The target is a response regulator from Shumkonia mesophila, or possibly one domain of it. The site comprises a loop of mixed acidic and hydrophobic character, the strand that follows it, and part of a neighboring helix.

Target sequence: MMSQGKTPSTSRNGPVVLVVEDDAAVREATIWVLHVFGYATREAENGPAALEMLAASPEIAVLFSDVMMPKGMSGIELTQQALLRRPDLKVLLTTGYSQADIDLSRLARDDIRLIIKPYSNDDLEAALKAMLGA

Starting nanobody (VHH) sequence: EVQLVESGGGLVQPGGSLRLSCTTSTSLSNILIVGWYRQAPGKQRELVASIFRNGATLYADSMKGRFTISRDNARNTVFLEMNNLTTEDTAVYYCNAFAAVSRNVYDIYWGQGTQVTVSS

Predicted structure:
């Protein structure tokens, strides 16, 4: 089956966003929206897969990850590992209403952005635009 | 651009108390979480306490019962009241905040830290 990760040619010059999400339907919907905004994408279902993708694809400009990923590496841990390898990487984290699960002690950067679920497509577009075009 | 300024650190004897302040350059209504963290020499930075916009609080297990986080919305200030201090509480204390840059979108900001030294 041909992968759905490829984008149309009319907006292929946009930055590449790596979407890390364990739920396949949510991941696909997110990628669809990002393509509408003109971003190219890569995808991963968990933290280890995301680190492999970052190593293979130096063109990735933004890591967009859920904080809460069950049975393994959290988005916080993923961010730490990713930034050790790619200190220039922009990071957008997303999480629900449970703020008790955010442990920021491992993040020493002031350029990490958080978007709170539920968010609109406009919220996501604004967050990415500010990170990349500001 | 949000600025956070910690104050209230200093030298205190074991068993003593200090009250730290974190003053923000924006209304606390624009801030989702304010947290207090600390870093002792040679150790990782660790969470001490957090207060959420809705007033909920979270404490690290080791701090529970001795430390209290609170806020004064009128003064854009979050406090950490620290009681019954021991030499193990010696550290630089930092506040941080996730502050809104647009609806549902928050950036993280850190203060520069304030030193707490517990020594006889």
């Amino acid at each position: 089956m041909m992968s759905q990760g490829k984008t149309p040619s009319t907006s292929r010059n946009g930055p590449v966003v790596l979407v890390v999400e364990d739920d396949a339907a949510v991941r696909e919907a997110t990628i669809w929206v990002l393509h509408v905004f003109g971003y190219a994408t890569r995808e991963a279902e968990n933290g280890p897969a995301a680190l492999e993708m970052l190593a293979a694809s130096p063109e990735i400009a933004v890591l967009f990850s859920d904080v809460m990923m069950p049975k393994g590496m959290s988005g916080i841990e993923l961010t730490q590992q990713a930034l050790l390898r790619r200190p220039d990487l922009k990071v957008l984290l997303t999480t629900g209403y449970s703020q008790a699960d955010i442990d920021l002690s491992r993040l020493a950067r002031d350029d990490i952005r958080l978007i709170i679920k539920p968010y609109s497509n406009d919220d996501l577009e604004a967050a990415l635009k500010a990170m990349l075009g500001a | 651009e949000v600025q956070l300024v910690e104050s209230g650190g200093g030298l205190v004897q074991p068993g003593g108390s200090l009250r730290l302040s974190c003053t923000t350059s924006t209304s606390l209504s624009n801030i989702l979480i304010v947290g207090w963290y600390r870093q002792a020499p040679g150790k990782q930075r660790e969470l001490v306490a957090s207060i959420f916009r809705n007033g909920a609080t979270l404490y690290a297990d080791s701090m529970k019962g001795r430390f209290t986080i609170s806020r004064d919305n009128a003064r854009n200030t979050v406090f950490l009241e620290m009681n019954n201090l021991t030499t193990e509480d010696t550290a630089v204390y930092y506040c941080n905040a996730f502050a809104a840059v647009s609806r549902n979108v928050y950036d993280i900001y850190w203060g520069q830290g304030t030193q707490v030294t517990v020594s006889s």

All structures and outcomes here are computed, so each verdict reflects a predicted interface and not a measured affinity. Numbering is sequential along each chain. Mutations are in the binder, and each design is compared with its parent, the best design so far.

## Design 1: Asn104Gly

Asn104Gly, in CDR3, is expected to reduce affinity sharply. The asparagine pairs backbone to backbone with target Ile116 and hydrogen-bonds to target Asp123 and the Pro118 backbone. With glycine, the binder cannot be placed reliably. Added flexibility may undermine the backbone pairing.

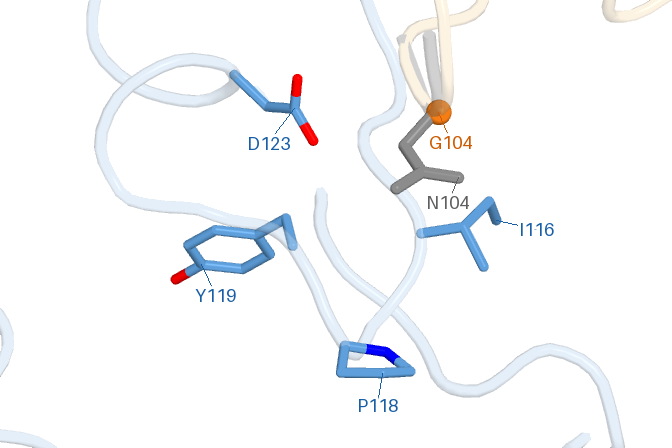
Asn104Gly near target Ile116, Pro118, Tyr119 and Asp123, with the old side chain in gray, the new residue in orange and target residues in blue. Each close-up shows one of several predicted models, with close polar atoms joined by dashes; only those that persist from model to model count as bonds in the text.

## Design 2: Tyr106Met

Predicted affinity falls steeply with Tyr106Met. This CDR3 tyrosine lies against target Ile116 and shares a backbone hydrogen bond with target Leu114. The mutant yields no dependable complex, suggesting that a flexible chain cannot replace the ring's support along the strand.

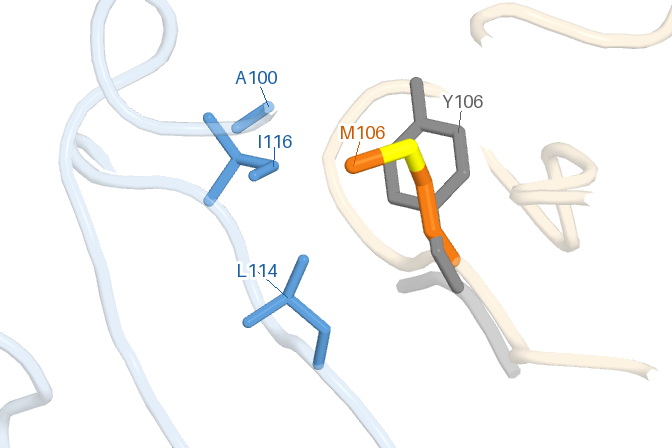
Tyr106Met beside target Ala100, Leu114 and Ile116.

## Design 3: Phe98Asp

Phe98Asp, also in CDR3, is computed to be strongly unfavorable. Phenylalanine covers target Leu104 and Leu114, whereas aspartate leaves the binding mode unresolved. A short, charged side chain is probably costly to bury against these leucines.

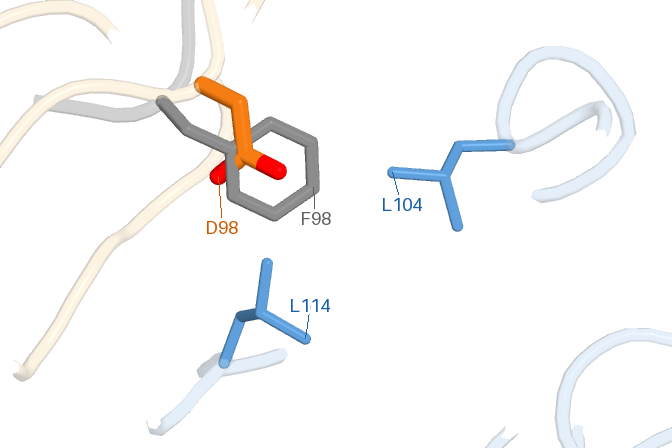
Phe98Asp with target Leu104 and Leu114.

## Design 4: Tyr106Ile

Tyr106Ile is expected to hurt considerably. The parent's contacts with target Leu114 and Ile116 give way to an uncertain placement. Since methionine fares similarly, hydrophobicity alone seems insufficient here, and tyrosine's size or flat shape may matter.

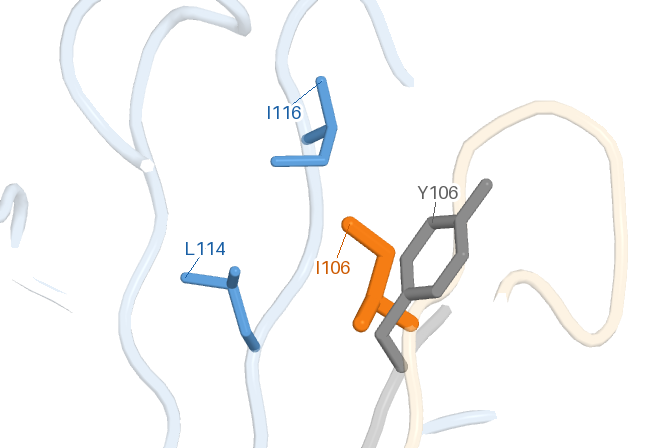
Tyr106Ile next to target Leu114 and Ile116.

## Design 5: Arg103Met

Arg103Met leaves predicted affinity essentially unchanged, and the starting sequence remains the parent. Both side chains at this CDR3 position only graze target Asp123, so the positive charge appears to contribute little in this background.

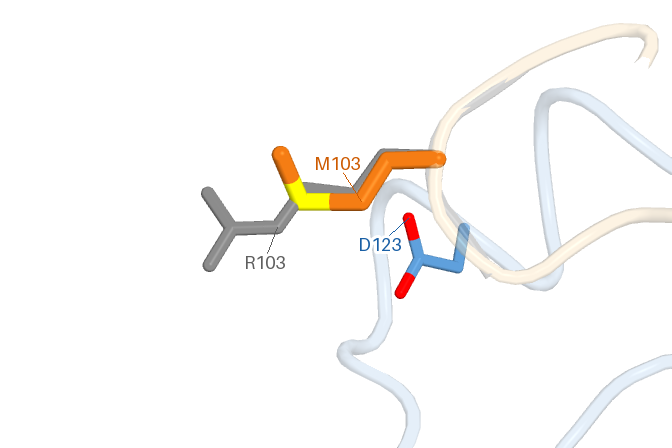
Arg103Met near target Asp123.

## Design 6: Asn54Ser/Leu58Ile/Asn104Val

Asn54Ser/Leu58Ile/Asn104Val is expected to enhance affinity and becomes the parent. Two CDR2 positions that lacked persistent contacts now reach the target loop: Ser54 hydrogen-bonds to target Asp101, and Ile58 rests against target Asp103.

In CDR3, Val104 keeps the backbone pairing with target Ile116 and trades asparagine's other hydrogen bonds for packing against target Ile115, Ile116 and Asp123. Unlike glycine, valine favors an extended backbone, which may suit this strand. Binder Leu32 loses contact with target Ile116. The gain cannot be assigned to any single mutation.

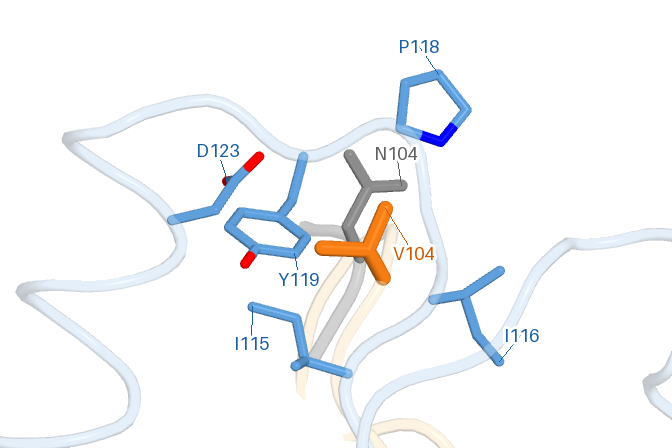
Asn104Val among target Ile115, Ile116, Pro118, Tyr119 and Asp123.

## Design 7: Phe98Pro/Val105Leu

With Phe98Pro/Val105Leu, predicted affinity falls far below the parent's. In the parent's CDR3, Phe98 contacts target Leu104, and Val105 sits against target Arg113, Ile115 and Ala127. No reliable arrangement emerges for the mutant. Proline removes the aromatic ring and constrains the backbone, while leucine may crowd its neighbors, but their effects cannot be separated.

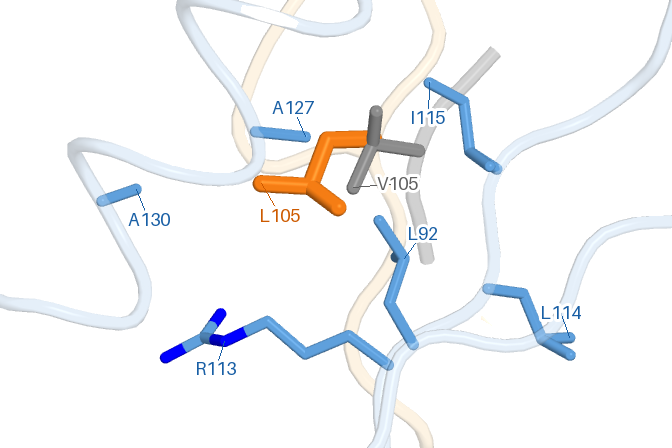
Val105Leu with surrounding target residues, including Arg113, Ile115 and Ala127.

## Design 8: Phe52Leu

Phe52Leu, in CDR2, is computed to be favorable and is carried forward. Phenylalanine contacts target Asp101 and Asp103; leucine keeps only the former, while binder Ile33 gains contact with target Ser105. The smaller side chain may let the target loop settle more comfortably against the binder.

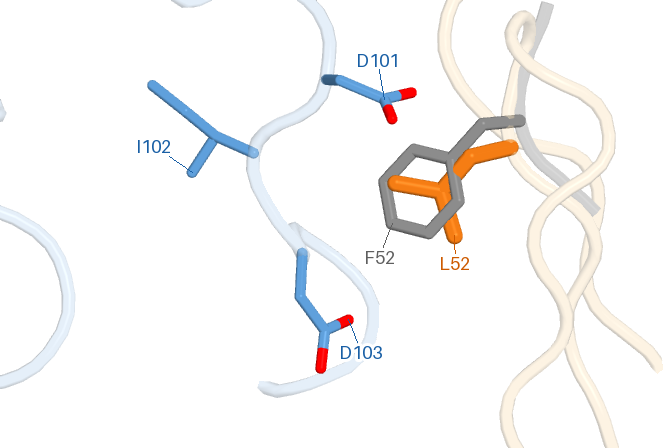
Phe52Leu beside target Asp101, Ile102 and Asp103.

## Design 9: Phe98Trp/Ala100Leu

Predicted affinity rises with Phe98Trp/Ala100Leu, and both CDR3 mutations are retained. Tryptophan preserves phenylalanine's contact with target Leu104 and extends to target Leu107, Ile112 and Arg113. Binder position 100 makes no lasting target contact as either residue. The broader ring is a plausible explanation, although an indirect contribution from Leu100 cannot be excluded.

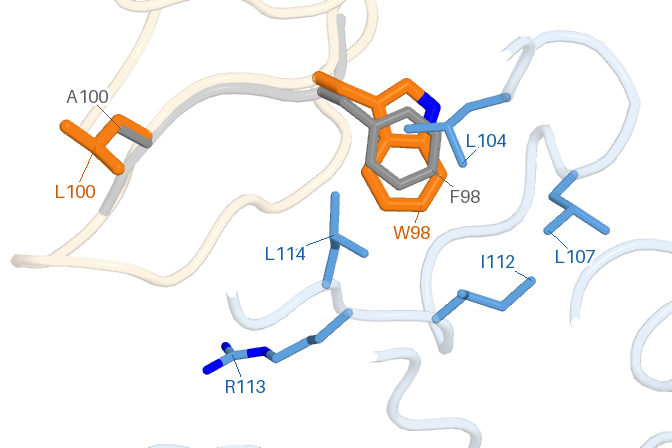
Phe98Trp/Ala100Leu with target Leu104, Leu107, Ile112, Arg113 and Leu114.

## Design 10: Ile33Leu

Ile33Leu, in CDR1, is expected to help and joins the parent. Both isomers lie against target Leu104 and Ser105, but binder Ser50 now hydrogen-bonds to target Ser105. Moving the side-chain branch away from the backbone may adjust the local fit enough to allow this bond.

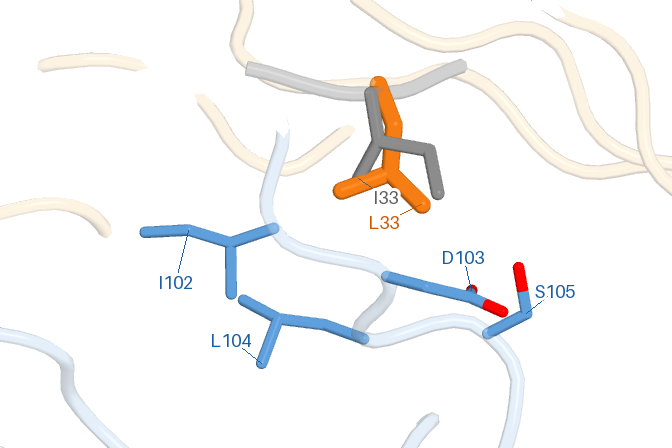
Ile33Leu alongside target Ile102, Asp103, Leu104 and Ser105.

## Design 11: Ser50Trp

Ser50Trp, in CDR2, is expected to reduce affinity greatly. Tryptophan replaces the hydrogen bond to target Ser105 with packing across target Asp103, Leu104 and Ser105. Binder Arg53 and Trp98 gain contacts with target Tyr97 and Leu114, respectively. However, binder Ser54 loses its backbone hydrogen bond to target Asp101, and binder Trp110 its hydrogen bond to target Asp110. The bulky ring probably displaces the loop at a cost the new packing cannot repay.

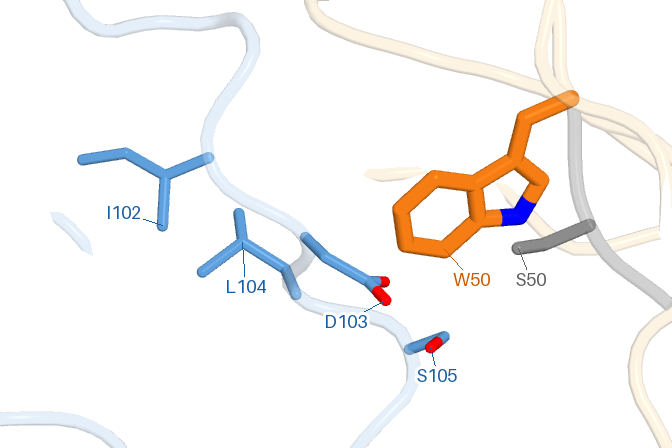
Ser50Trp against target Ile102, Asp103, Leu104 and Ser105.

## Design 12: Trp98Met

Trp98Met is computed to be unfavorable, so tryptophan stays. Methionine still meets target Leu104 and adds Leu114, but gives up Ile112 and Arg113. Binder Ile108 also separates from target Ala108 and Asp110. New contacts elsewhere, with target Tyr97, Ile102 and Ala127, apparently do not compensate. A broad, rigid ring may bridge the loop and strand better than a flexible chain.

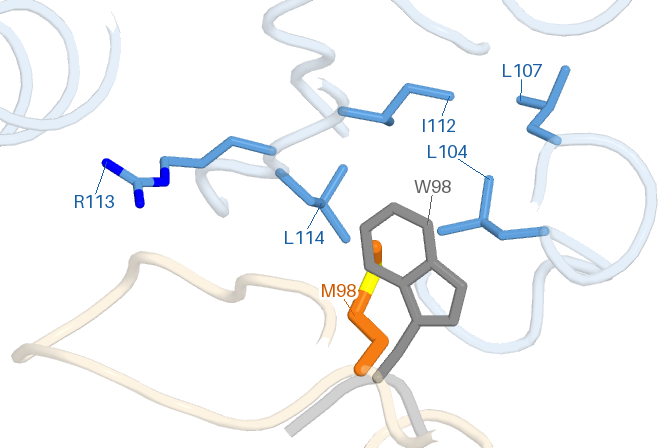
Trp98Met among target Leu104, Leu107, Ile112, Arg113 and Leu114.

## Design 13: Ala56Arg

Ala56Arg, in CDR2, is computed to be roughly neutral and is not kept. Alanine scarcely reaches target Asp101, whereas arginine forms a salt bridge with it. The cost of desolvating and ordering a long charged side chain may cancel the attraction.

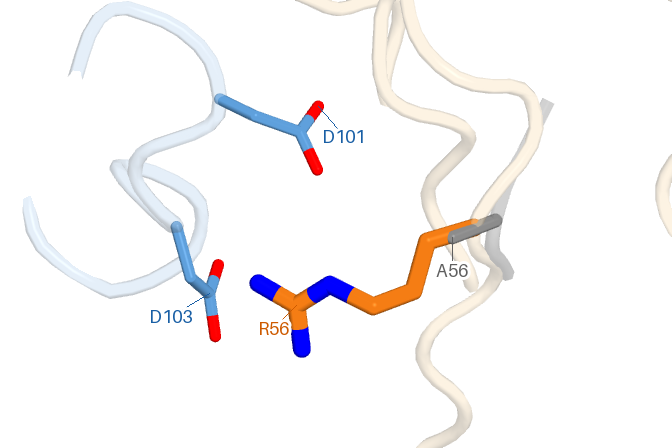
Ala56Arg near target Asp101 and Asp103.

## Design 14: Leu52Ile

Predicted affinity falls with Leu52Ile, and leucine is retained. Either isomer contacts target Asp101. Elsewhere, binder Arg53 and Trp98 pick up target Tyr97 and Leu107, respectively, while binder Ile108 loses target Asp110. These shifts do not clearly explain the decline.

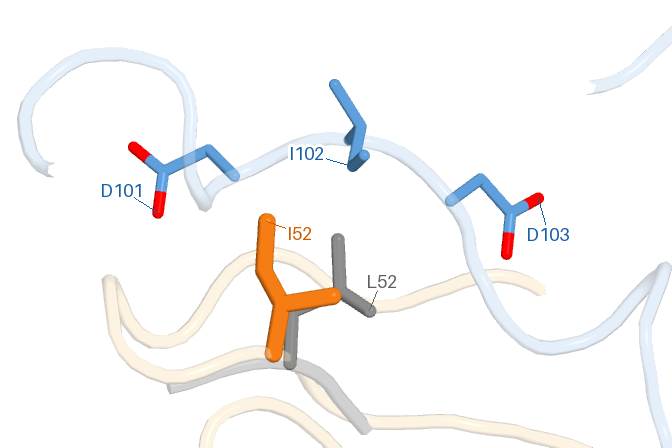
Leu52Ile beside target Asp101, Ile102 and Asp103.

## Design 15: Ser54Asp

Ser54Asp is expected to hurt severely and is not adopted. Serine hydrogen-bonds to target Asp101 through both backbone and side chain, whereas aspartate merely brushes target Ala100. Binder Leu52 shifts from target Asp101 to Ala100, and binder Ser50 and Ile58 lose their respective contacts with target Ser105 and Asp103, although binder Trp98 gains target Leu114. Charge repulsion probably pushes CDR2 out of register with the acidic loop.

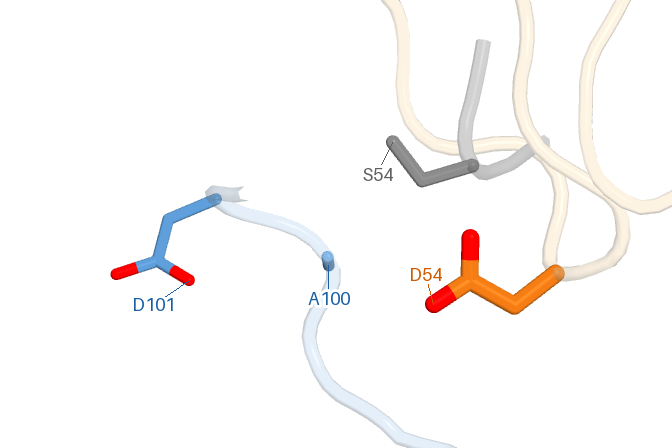
Ser54Asp with target Ala100 and Asp101.

## Final design and interface preferences

Design 10 is the best overall, with predicted affinity far above that of the start and a confidently modelled interface. It carries Ile33Leu/Phe52Leu/Asn54Ser/Leu58Ile/Phe98Trp/Ala100Leu/Asn104Val.

Final sequence: EVQLVESGGGLVQPGGSLRLSCTTSTSLSNILLVGWYRQAPGKQRELVASILRSGATIYADSMKGRFTISRDNARNTVFLEMNNLTTEDTAVYYCNAWALVSRVVYDIYWGQGTQVTVSS

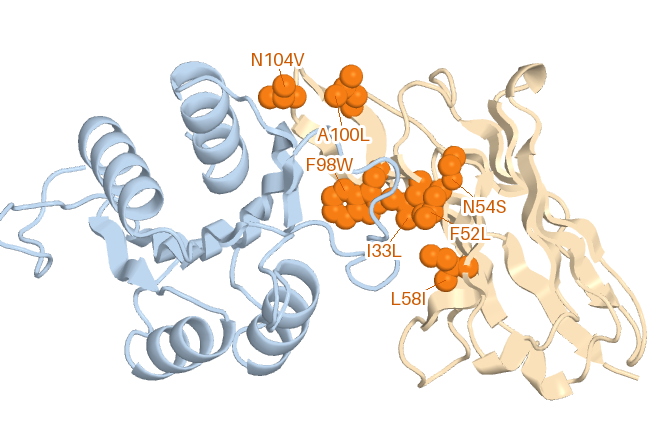
The final complex, with the target in pale blue, the binder in pale orange and side chains that differ from the start as orange spheres.

Along the target strand, the predictions favor a CDR3 that pairs through its backbone, with binder Val104 opposite target Ile116 and binder Tyr106 opposite target Leu114. Binder Val105 adds packing against target Ile115, and Asp107 forms a salt bridge with target Arg113. Binder Arg103 also pairs with target Asp123 in the final model, though its charge seems dispensable at the start. A large aromatic at binder position 98 spans the strand and target Leu104.

Along the target loop, the predictions favor medium aliphatic side chains (binder Leu33, Leu52 and Ile58) and small, neutral hydrogen-bonding ones (binder Ser50 and Ser54), supported by framework Tyr37, Leu47 and Trp110. They disfavor bulk at binder position 50, negative charge at 54 or 98, isoleucine at 52, glycine at 104, and loss of the aromatic ring at 98 or 106. Overall, they favor added packing where it leaves the hydrogen bonds to the loop and the backbone pairing with the strand intact.